# Designing a minibinder for a twin-arginine translocation signal domain-containing protein

The target is the twin-arginine translocation signal domain-containing protein of *Pacificispira spongiicola*.

Target sequence: MNTVTKTSTRRSILKGSAAALAGAALVSTTAKAATSDPHPVWLAELTAMRAEGKKQIEPIYRDLEKRFAGHRGTEDHIRACVAAVSPAAADFSNRHGARAAELERLILSTPAKTVAGIKAQVGMACDRSNNSSALYPSYDYWDVLRAVEASLAEMA

Starting binder: MKKLYEMKLIMAGQEIDPFTLDRLIREVIRSVNNEFGVKGKAKIKVRRLKNGNLLVIIRYEVDKDEEEVAKVLERFVKLLTDDEIEITIKEV

This is the structural model for those sequences.
Amino acid sequence: MNTVTKTSTRRSILKGSAAALAGAALVSTTAKAATSDPHPVWLAELTAMRAEGKKQIEPIYRDLEKRFAGHRGTEDHIRACVAAVSPAAADFSNRHGARAAELERLILSTPAKTVAGIKAQVGMACDRSNNSSALYPSYDYWDVLRAVEASLAEMA
Amino acid sequence: MKKLYEMKLIMAGQEIDPFTLDRLIREVIRSVNNEFGVKGKAKIKVRRLKNGNLLVIIRYEVDKDEEEVAKVLERFVKLLTDDEIEITIKEV
């Protein structure tokens, strides 16, 4: 078995922090267990943002379901869904879309140096959120393939 | 006798995201089923095309003629937007 894997982390804020004790504070960057690649952290933020979008929209659908109990699928129900959901989805996209796109750009334009980084690049593309998330992906699958190819070349 | 239809919707000028549209189309299918008095099965896929339009592909199994399905589907799909919708349907 010949696996080259890094599981460590970055620097800390050394001013004012009372927790900056001895060399252990310096080692605390390794205790954060952060990878040498930023990709998993960026993906986690993107995933949480998409989950938040769903969380904000889901109560709207539950409320409509209660209000239209027994009358789902009527014209009134569909019109109510459009009126309630579309503004909320647009509002969320207006607030978070630029950051989501930036995270996607960072994940794809930064060559990964670890397996975890490449897994994040692939995991982003393979996530079912691409076709059913509140935030529309800013990339296509060819962008992902090129990013992975570049990452693999860096690791060779 | 049940028939399987493939229906494609192209929706122009939509600011709505594919996730929200998928959920709205599910309510449209519920409306179509209610109108027919059946529990027809549907599979739905939504994609955004490069030109910005949304493509909806619906596979719908129901014991109704193509003309009936097209008429009822068009009526409910038009509730989703004021913009033009391109609809094609064929039995598969």
């Amino acid at each position: 078995m010949n696996t080259v894997t890094k599981t460590s982390t970055r620097r800390s804020i050394l001013k004012g922090s009372a927790a900056a004790l001895a060399g252990a504070a310096l080692v605390s960057t390794t205790a954060k267990a952060a990878t040498s690649d930023p990709h998993p952290v960026w993906l986690a933020e993107l995933t949480a943002m998409r989950a938040e979008g769903k969380k904000q929209i889901e109560p709207i659908y539950r409320d409509l379901e209660k209000r239209f109990a027994g009358h789902r699928g009527t014209e009134d129900h569909i019109r109510a869904c459009v009126a309630a959901v579309s503004p909320a989805a647009a509002d969320f996209s207006n607030r978070h879309g630029a950051r989501a796109a930036e995270l996607e750009r960072l994940i794809l334009s930064t060559p990964a140096k670890t397996v975890a980084g490449i897994k994040a690049q692939v995991g982003m593309a393979c996530d079912r959120s691409n076709n059913s998330s509140a935030l529309y992906p800013s990339y296509d699958y060819w962008d992902v393939l090129r990013a992975v190819e570049a990452s693999l070349a860096e690791m060779a | 006798m049940k028939k399987l239809y493939e229906m494609k919707l192209i929706m122009a000028g939509q600011e709505i995201d594919p996730f929200t549209l998928d959920r709205l189309i599910r309510e449209v299918i519920r409306s179509v089923n209610n109108e027919f008095g059946v529990k027809g099965k549907a599979k739905i896929k939504v994609r955004r095309l490069k030109n910005g339009n949304l493509l909806v592909i619906i596979r719908y199994e129901v014991d109704k003629d193509e003309e009936e399905v097209a008429k009822v589907l068009e009526r409910f799909v038009k509730l989703l937007t004021d913009d033009e919708i391109e609809i094609t349907i064929k039995e598969v």

Nothing here is measured: every structure and every effect on binding is a prediction.

## The binder's helix 1 and its surroundings

The T20I/R23I mutant should bind about as avidly as the parent sequence (the best design so far, here the starting binder). In a shifted pose, I20 keeps threonine's contact with target V85 and adds I57 and A89. I23 still lies against target Y61 but gives up arginine's salt bridge to E58. Gain and loss may cancel, and neither edit is kept.

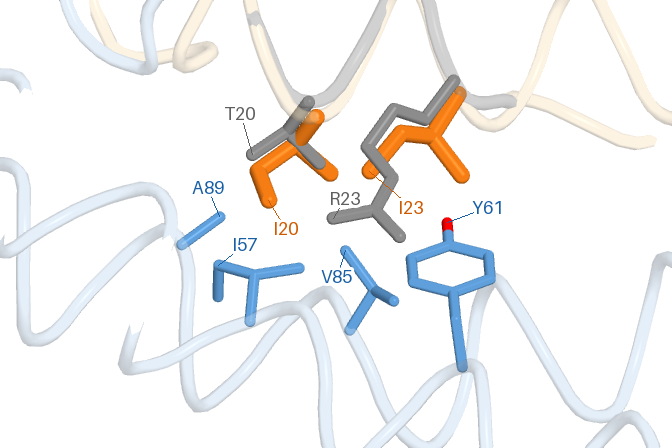
T20I and R23I near target I57, Y61, V85 and A89, with the old binder overlaid on the new pose, old side chains gray, new ones orange and target residues blue. The close-ups each come from a single predicted structure, whose polar contacts are dashed; a bond that most other predictions lack is treated as absent in the text.

The predicted effect of E15D, I16M and S31V on binding is essentially null. In the binder's loop, position 15 has no lasting contact either way, and 16 only grazes target S86. On helix 1, V31 trades serine's hydrogen bond to the target's G73 backbone for packing on G73, T74 and I78. Although the binder gains contacts elsewhere, the parent sequence stays.

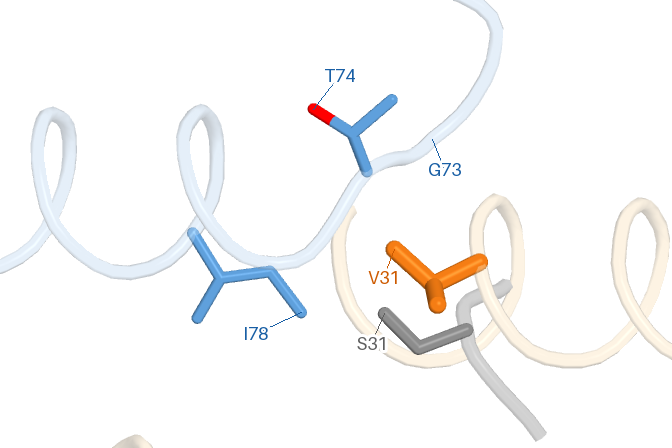
S31V beside target G73, T74 and I78.

Were the binder to take on R30Y, F76Y and L80M, the expected result would be a loss of binding. R30 on helix 1 touches target R72 and G73, while F76 and L80 on helix 2 skim the surface around target I78. Removing the like-charge pairing with R72 looks attractive, but the variant has no reliable pose to explain its result, and it is dropped.

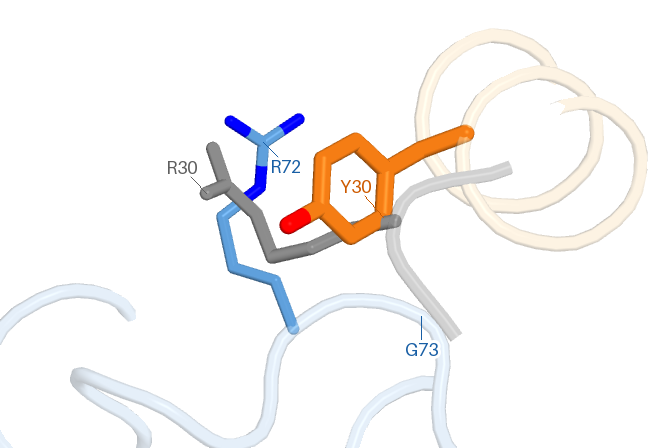
R30Y near target R72 and G73.

The D17P/F19W/R23K mutant should bind more avidly than the parent sequence. D17, just before helix 1, touches only target A134; in the shifted pose, proline also reaches I57, A89 and S133. W19 leaves phenylalanine's site along target S132–A134 to spread over K54, E58, Y61, N131 and S132, hydrogen-bonding to the backbone of the last two. K23 keeps target Y61 but not the E58 salt bridge, and binder P18 leaves target Y136. Broader packing by the two rings plausibly outweighs these losses, though no edit is isolated. This becomes the parent sequence.

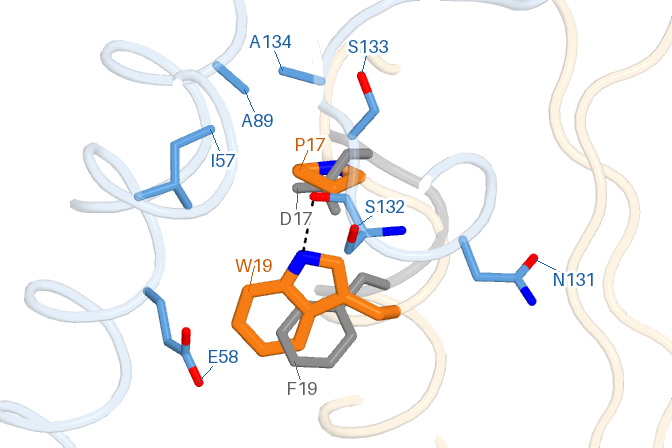
F19W and D17P among target I57, E58, A89 and N131–A134, with the old binder overlaid on the new pose.

In the next step, the predicted effect of L21M is favorable. Neither side chain at this helix 1 position holds a contact with the target, so the cause is probably indirect. The pose shifts, bringing binder I16 onto target V85 and binder K50 onto target Y139. The edit is carried forward.

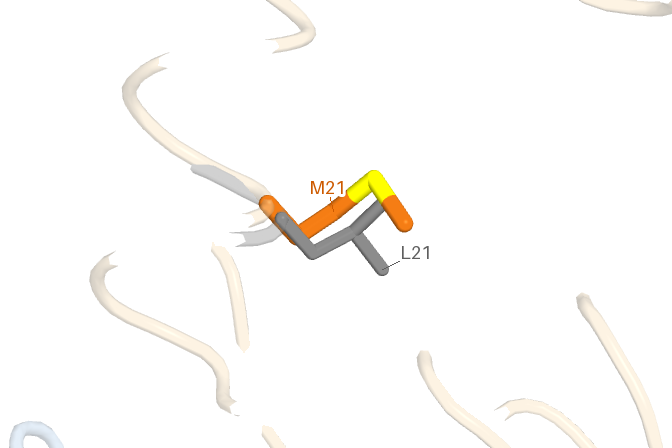
L21M, with no target residue close enough to draw.

## The loop before helix 1, and helix 2

Were the binder to take on E15D and L79Y, the modelled result would be an improvement in binding. By now E15 packs on target A89 and A90 and hydrogen-bonds to S93; the shorter aspartate keeps A90 and bonds to Y136 instead. On helix 2, Y79 retains target E75 and I78 and exchanges R79 for T74. The pose moves again, and binder K78 gains a backbone hydrogen bond to target R79. Either edit could be responsible, and both enter the parent sequence.

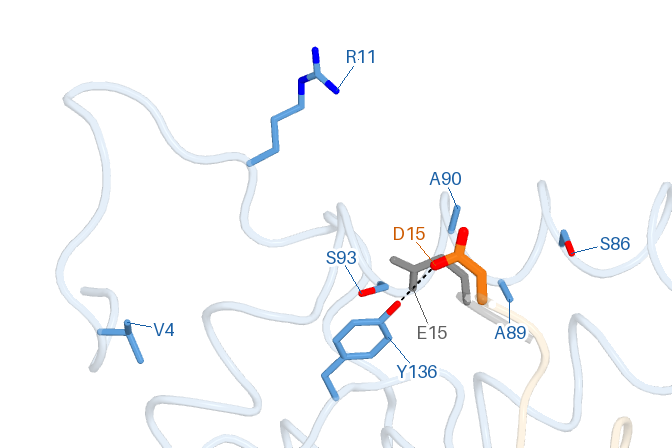
E15D near target S86, A89, A90, S93 and Y136.

The I16M/F76Y/V77A mutant should bind far less avidly than the parent sequence. I16 now rests on target V82, V85 and S86; methionine loses S86, though its backbone bonds to Y136. Binder R48, K50 and L80 also lose packing contacts. Positions 76 and 77 make no persistent target contact, so any effect of theirs may pass through the fold. All three edits are discarded.

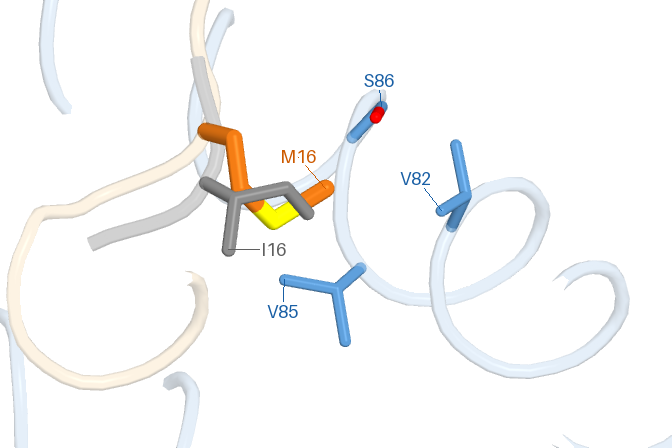
I16M beside target V82, V85 and S86.

For K78S, on helix 2, the predicted effect on binding is about null. The backbone hydrogen bond to target R79 fades to a glancing contact, suggesting that neither this bond nor the lysine matters much. The parent sequence is unchanged.

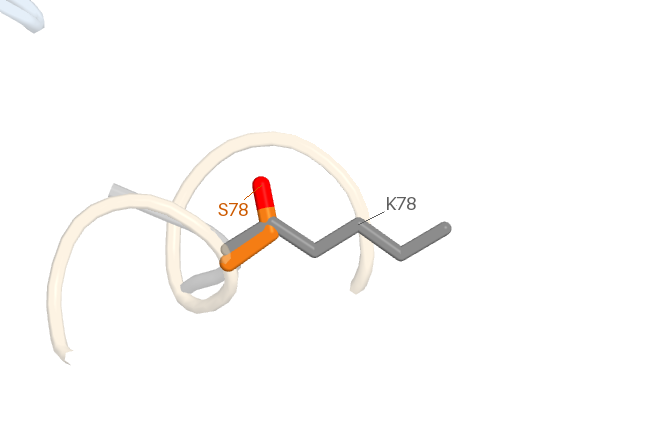
K78S, with no target residue within drawing range.

Were the binder to take on P17K, the expected result would be a large loss of binding. Proline nestles against target I57, A89 and A134, whereas the lysine variant finds no dependable pose. A long, charged chain probably suits this nonpolar site poorly, and it lacks proline's restraint on the backbone. P17 stays.

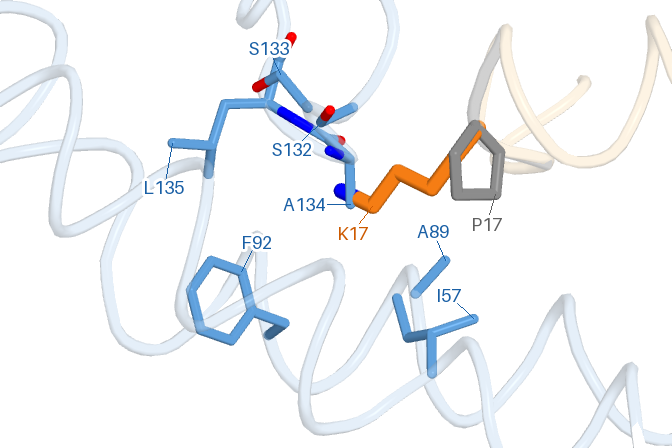
P17K, overlaid on the earlier pose, near target I57, A89, F92 and S132–L135.

The I16M/I87K mutant should bind much less avidly than the parent sequence. M16 again holds target V82 and V85 without S86, and position 87, on strand 4, has no steady target contact. Despite gains elsewhere, binder E27 leaves target H77, binder R48 leaves P137, and binder D82 loses its salt bridge to R79. A charge replacing isoleucine might disturb the fold, but the edits cannot be separated, and neither is kept.

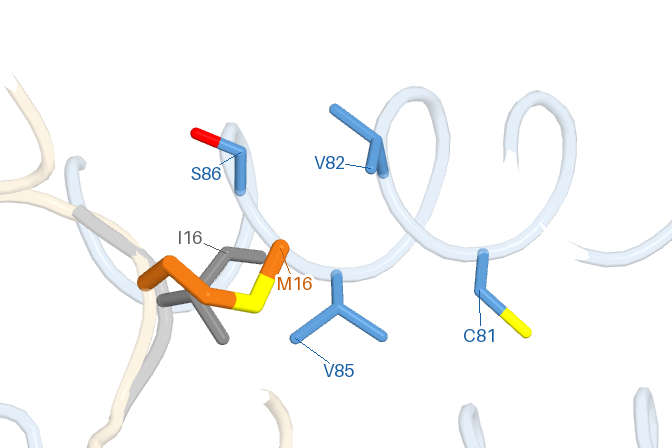
I16M near target C81, V82, V85 and S86.

## The binder's face toward target Y61 and V82, and its margins

The predicted effect of I16E, K23E and L80D is strongly unfavorable, and no convincing pose emerges. K23 lies on target Y61 near R62, so an acid there might seem to relieve repulsion. However, the other edits put charges where the binder meets target V82, V85 and I78. The cost of burying carboxylates is a likely explanation, and the set is dropped.

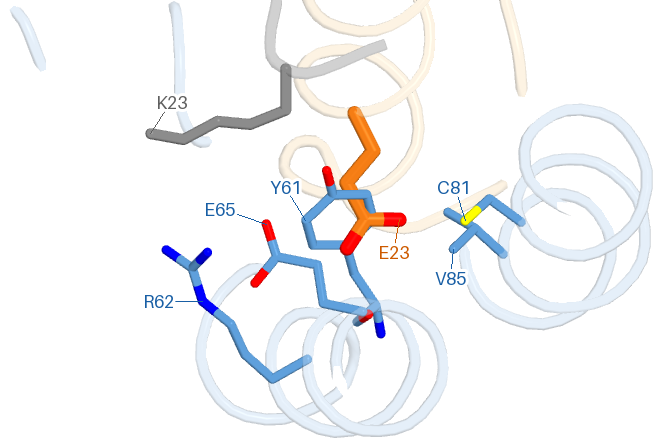
K23E, overlaid on the earlier pose, near target Y61, R62, E65, C81 and V85.

Were the binder to take on L24F, the modelled result would be a severe loss of binding. L24 on helix 1 packs against target C81, and with phenylalanine the complex cannot be placed with confidence. Both residues are hydrophobic, so size or shape is the probable problem. Leucine is retained.

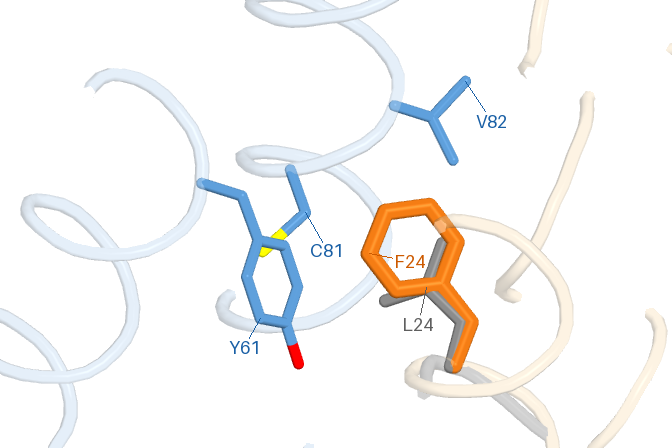
L24F, overlaid on the earlier pose, near target Y61, C81 and V82.

The Q14E/I16M mutant should bind far less avidly than the parent sequence, which stays. The loop's Q14 brushes target V82, S86 and Y136, while glutamate makes no stable contact. In the shifted pose M16 keeps only target V82, binder D15 leaves A90, and binder W19 leaves N131. I16M is never tested alone, but the pattern suggests that branched isoleucine fits better once this position packs on the target; in the second step it hardly did.

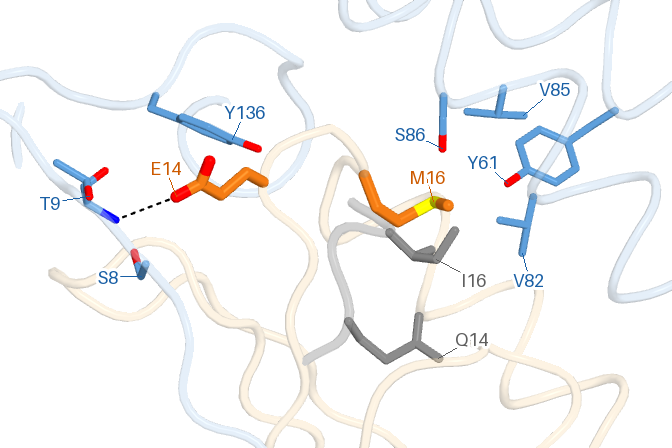
I16M and Q14E near target Y61, V82, V85, S86 and Y136.

For D15G, W19Y and K78E, the predicted effect is strongly unfavorable. G15 bonds to target Y136 through its backbone but loses A90, and E78 preserves the backbone bond to target R79. Y19 keeps its backbone bond to target N131 and its packing on S132, yet no longer covers K54, I57, E58 or Y61. The smaller ring is the leading suspect, although glycine could also loosen the loop. None is carried forward.

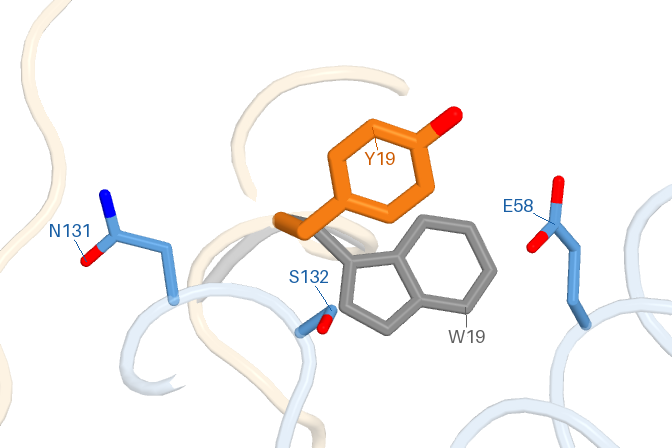
W19Y near target E58, N131 and S132, with the old binder overlaid on the new pose.

Were the binder to take on D82P, little or no change in binding would be expected. This loop position after helix 2 loses its salt bridge to target R79, and nearby contacts rearrange, with binder Y79 now packing on that arginine. The bridge appears dispensable, but the parent sequence stands.

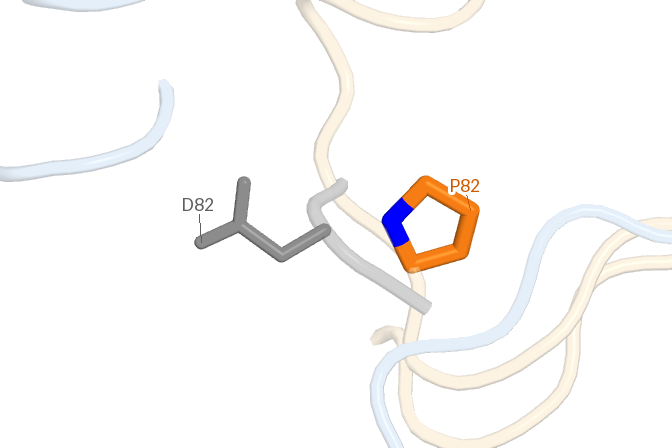
D82P, with the old binder overlaid on the new pose and no target residue close enough to draw.

The E27Q/R48Y/Y79F mutant should bind much less avidly than the parent sequence. E27Q removes the helix 1 charge that pairs with target R72, R48Y replaces a strand 2 residue lying on target Y136 and P137, and Y79F strips a hydroxyl from the ring against target T74, E75 and I78. Without a trustworthy pose, the loss cannot be assigned to any one of them. The edits are dropped.

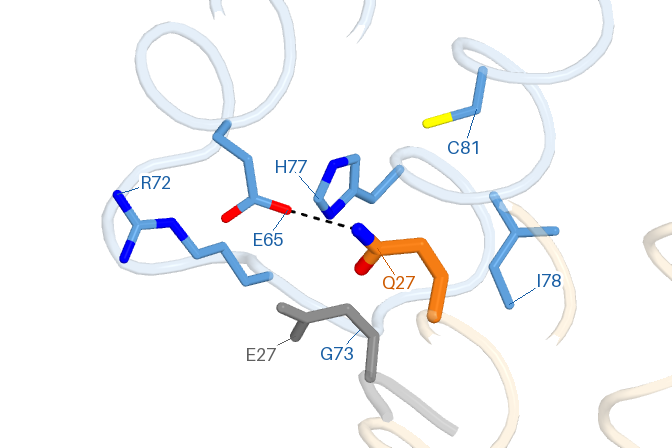
E27Q near target E65, R72, G73, H77, I78 and C81.

## What the target wants at the interface

The best design comes from the sixth step and carries E15D, D17P, F19W, L21M, R23K and L79Y. Its interface is modelled with confidence, and it is predicted to bind far better than the starting binder.

Final binder: MKKLYEMKLIMAGQDIPPWTMDKLIREVIRSVNNEFGVKGKAKIKVRRLKNGNLLVIIRYEVDKDEEEVAKVLERFVKYLTDDEIEITIKEV

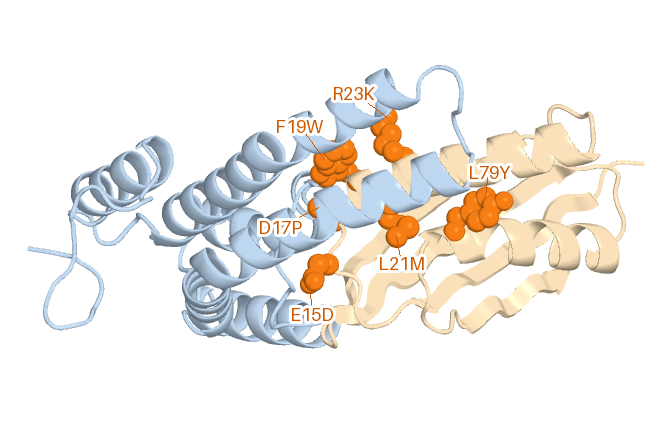
The whole final complex, with the target pale blue, the binder pale orange and side chains that differ from the start as orange spheres.

The predictions favor closely fitted nonpolar side chains in the binder's loop and helix 1: proline at 17 against target I57, A89 and A134, and leucine at 24 against C81. Methionine at 21 seems to help indirectly. Evidence from combined edits also favors tryptophan at 19, spanning target K54, I57, E58, Y61, N131 and S132, and isoleucine at 16 on V82, V85 and S86.

Around this center, the favored design places D15 by target Y136, K23 on Y61, E27 against R72, R48 and K50 along Y136–Y139, and Y79 and L80 on I78, though none is tested alone. Binder positions 78 and 82 each tolerate a substitution that removes their bond to target R79.

The predictions argue most directly against lysine at 17 and phenylalanine at 24, and more tentatively against a smaller ring at 19, methionine at 16, and acids at 16 or 80.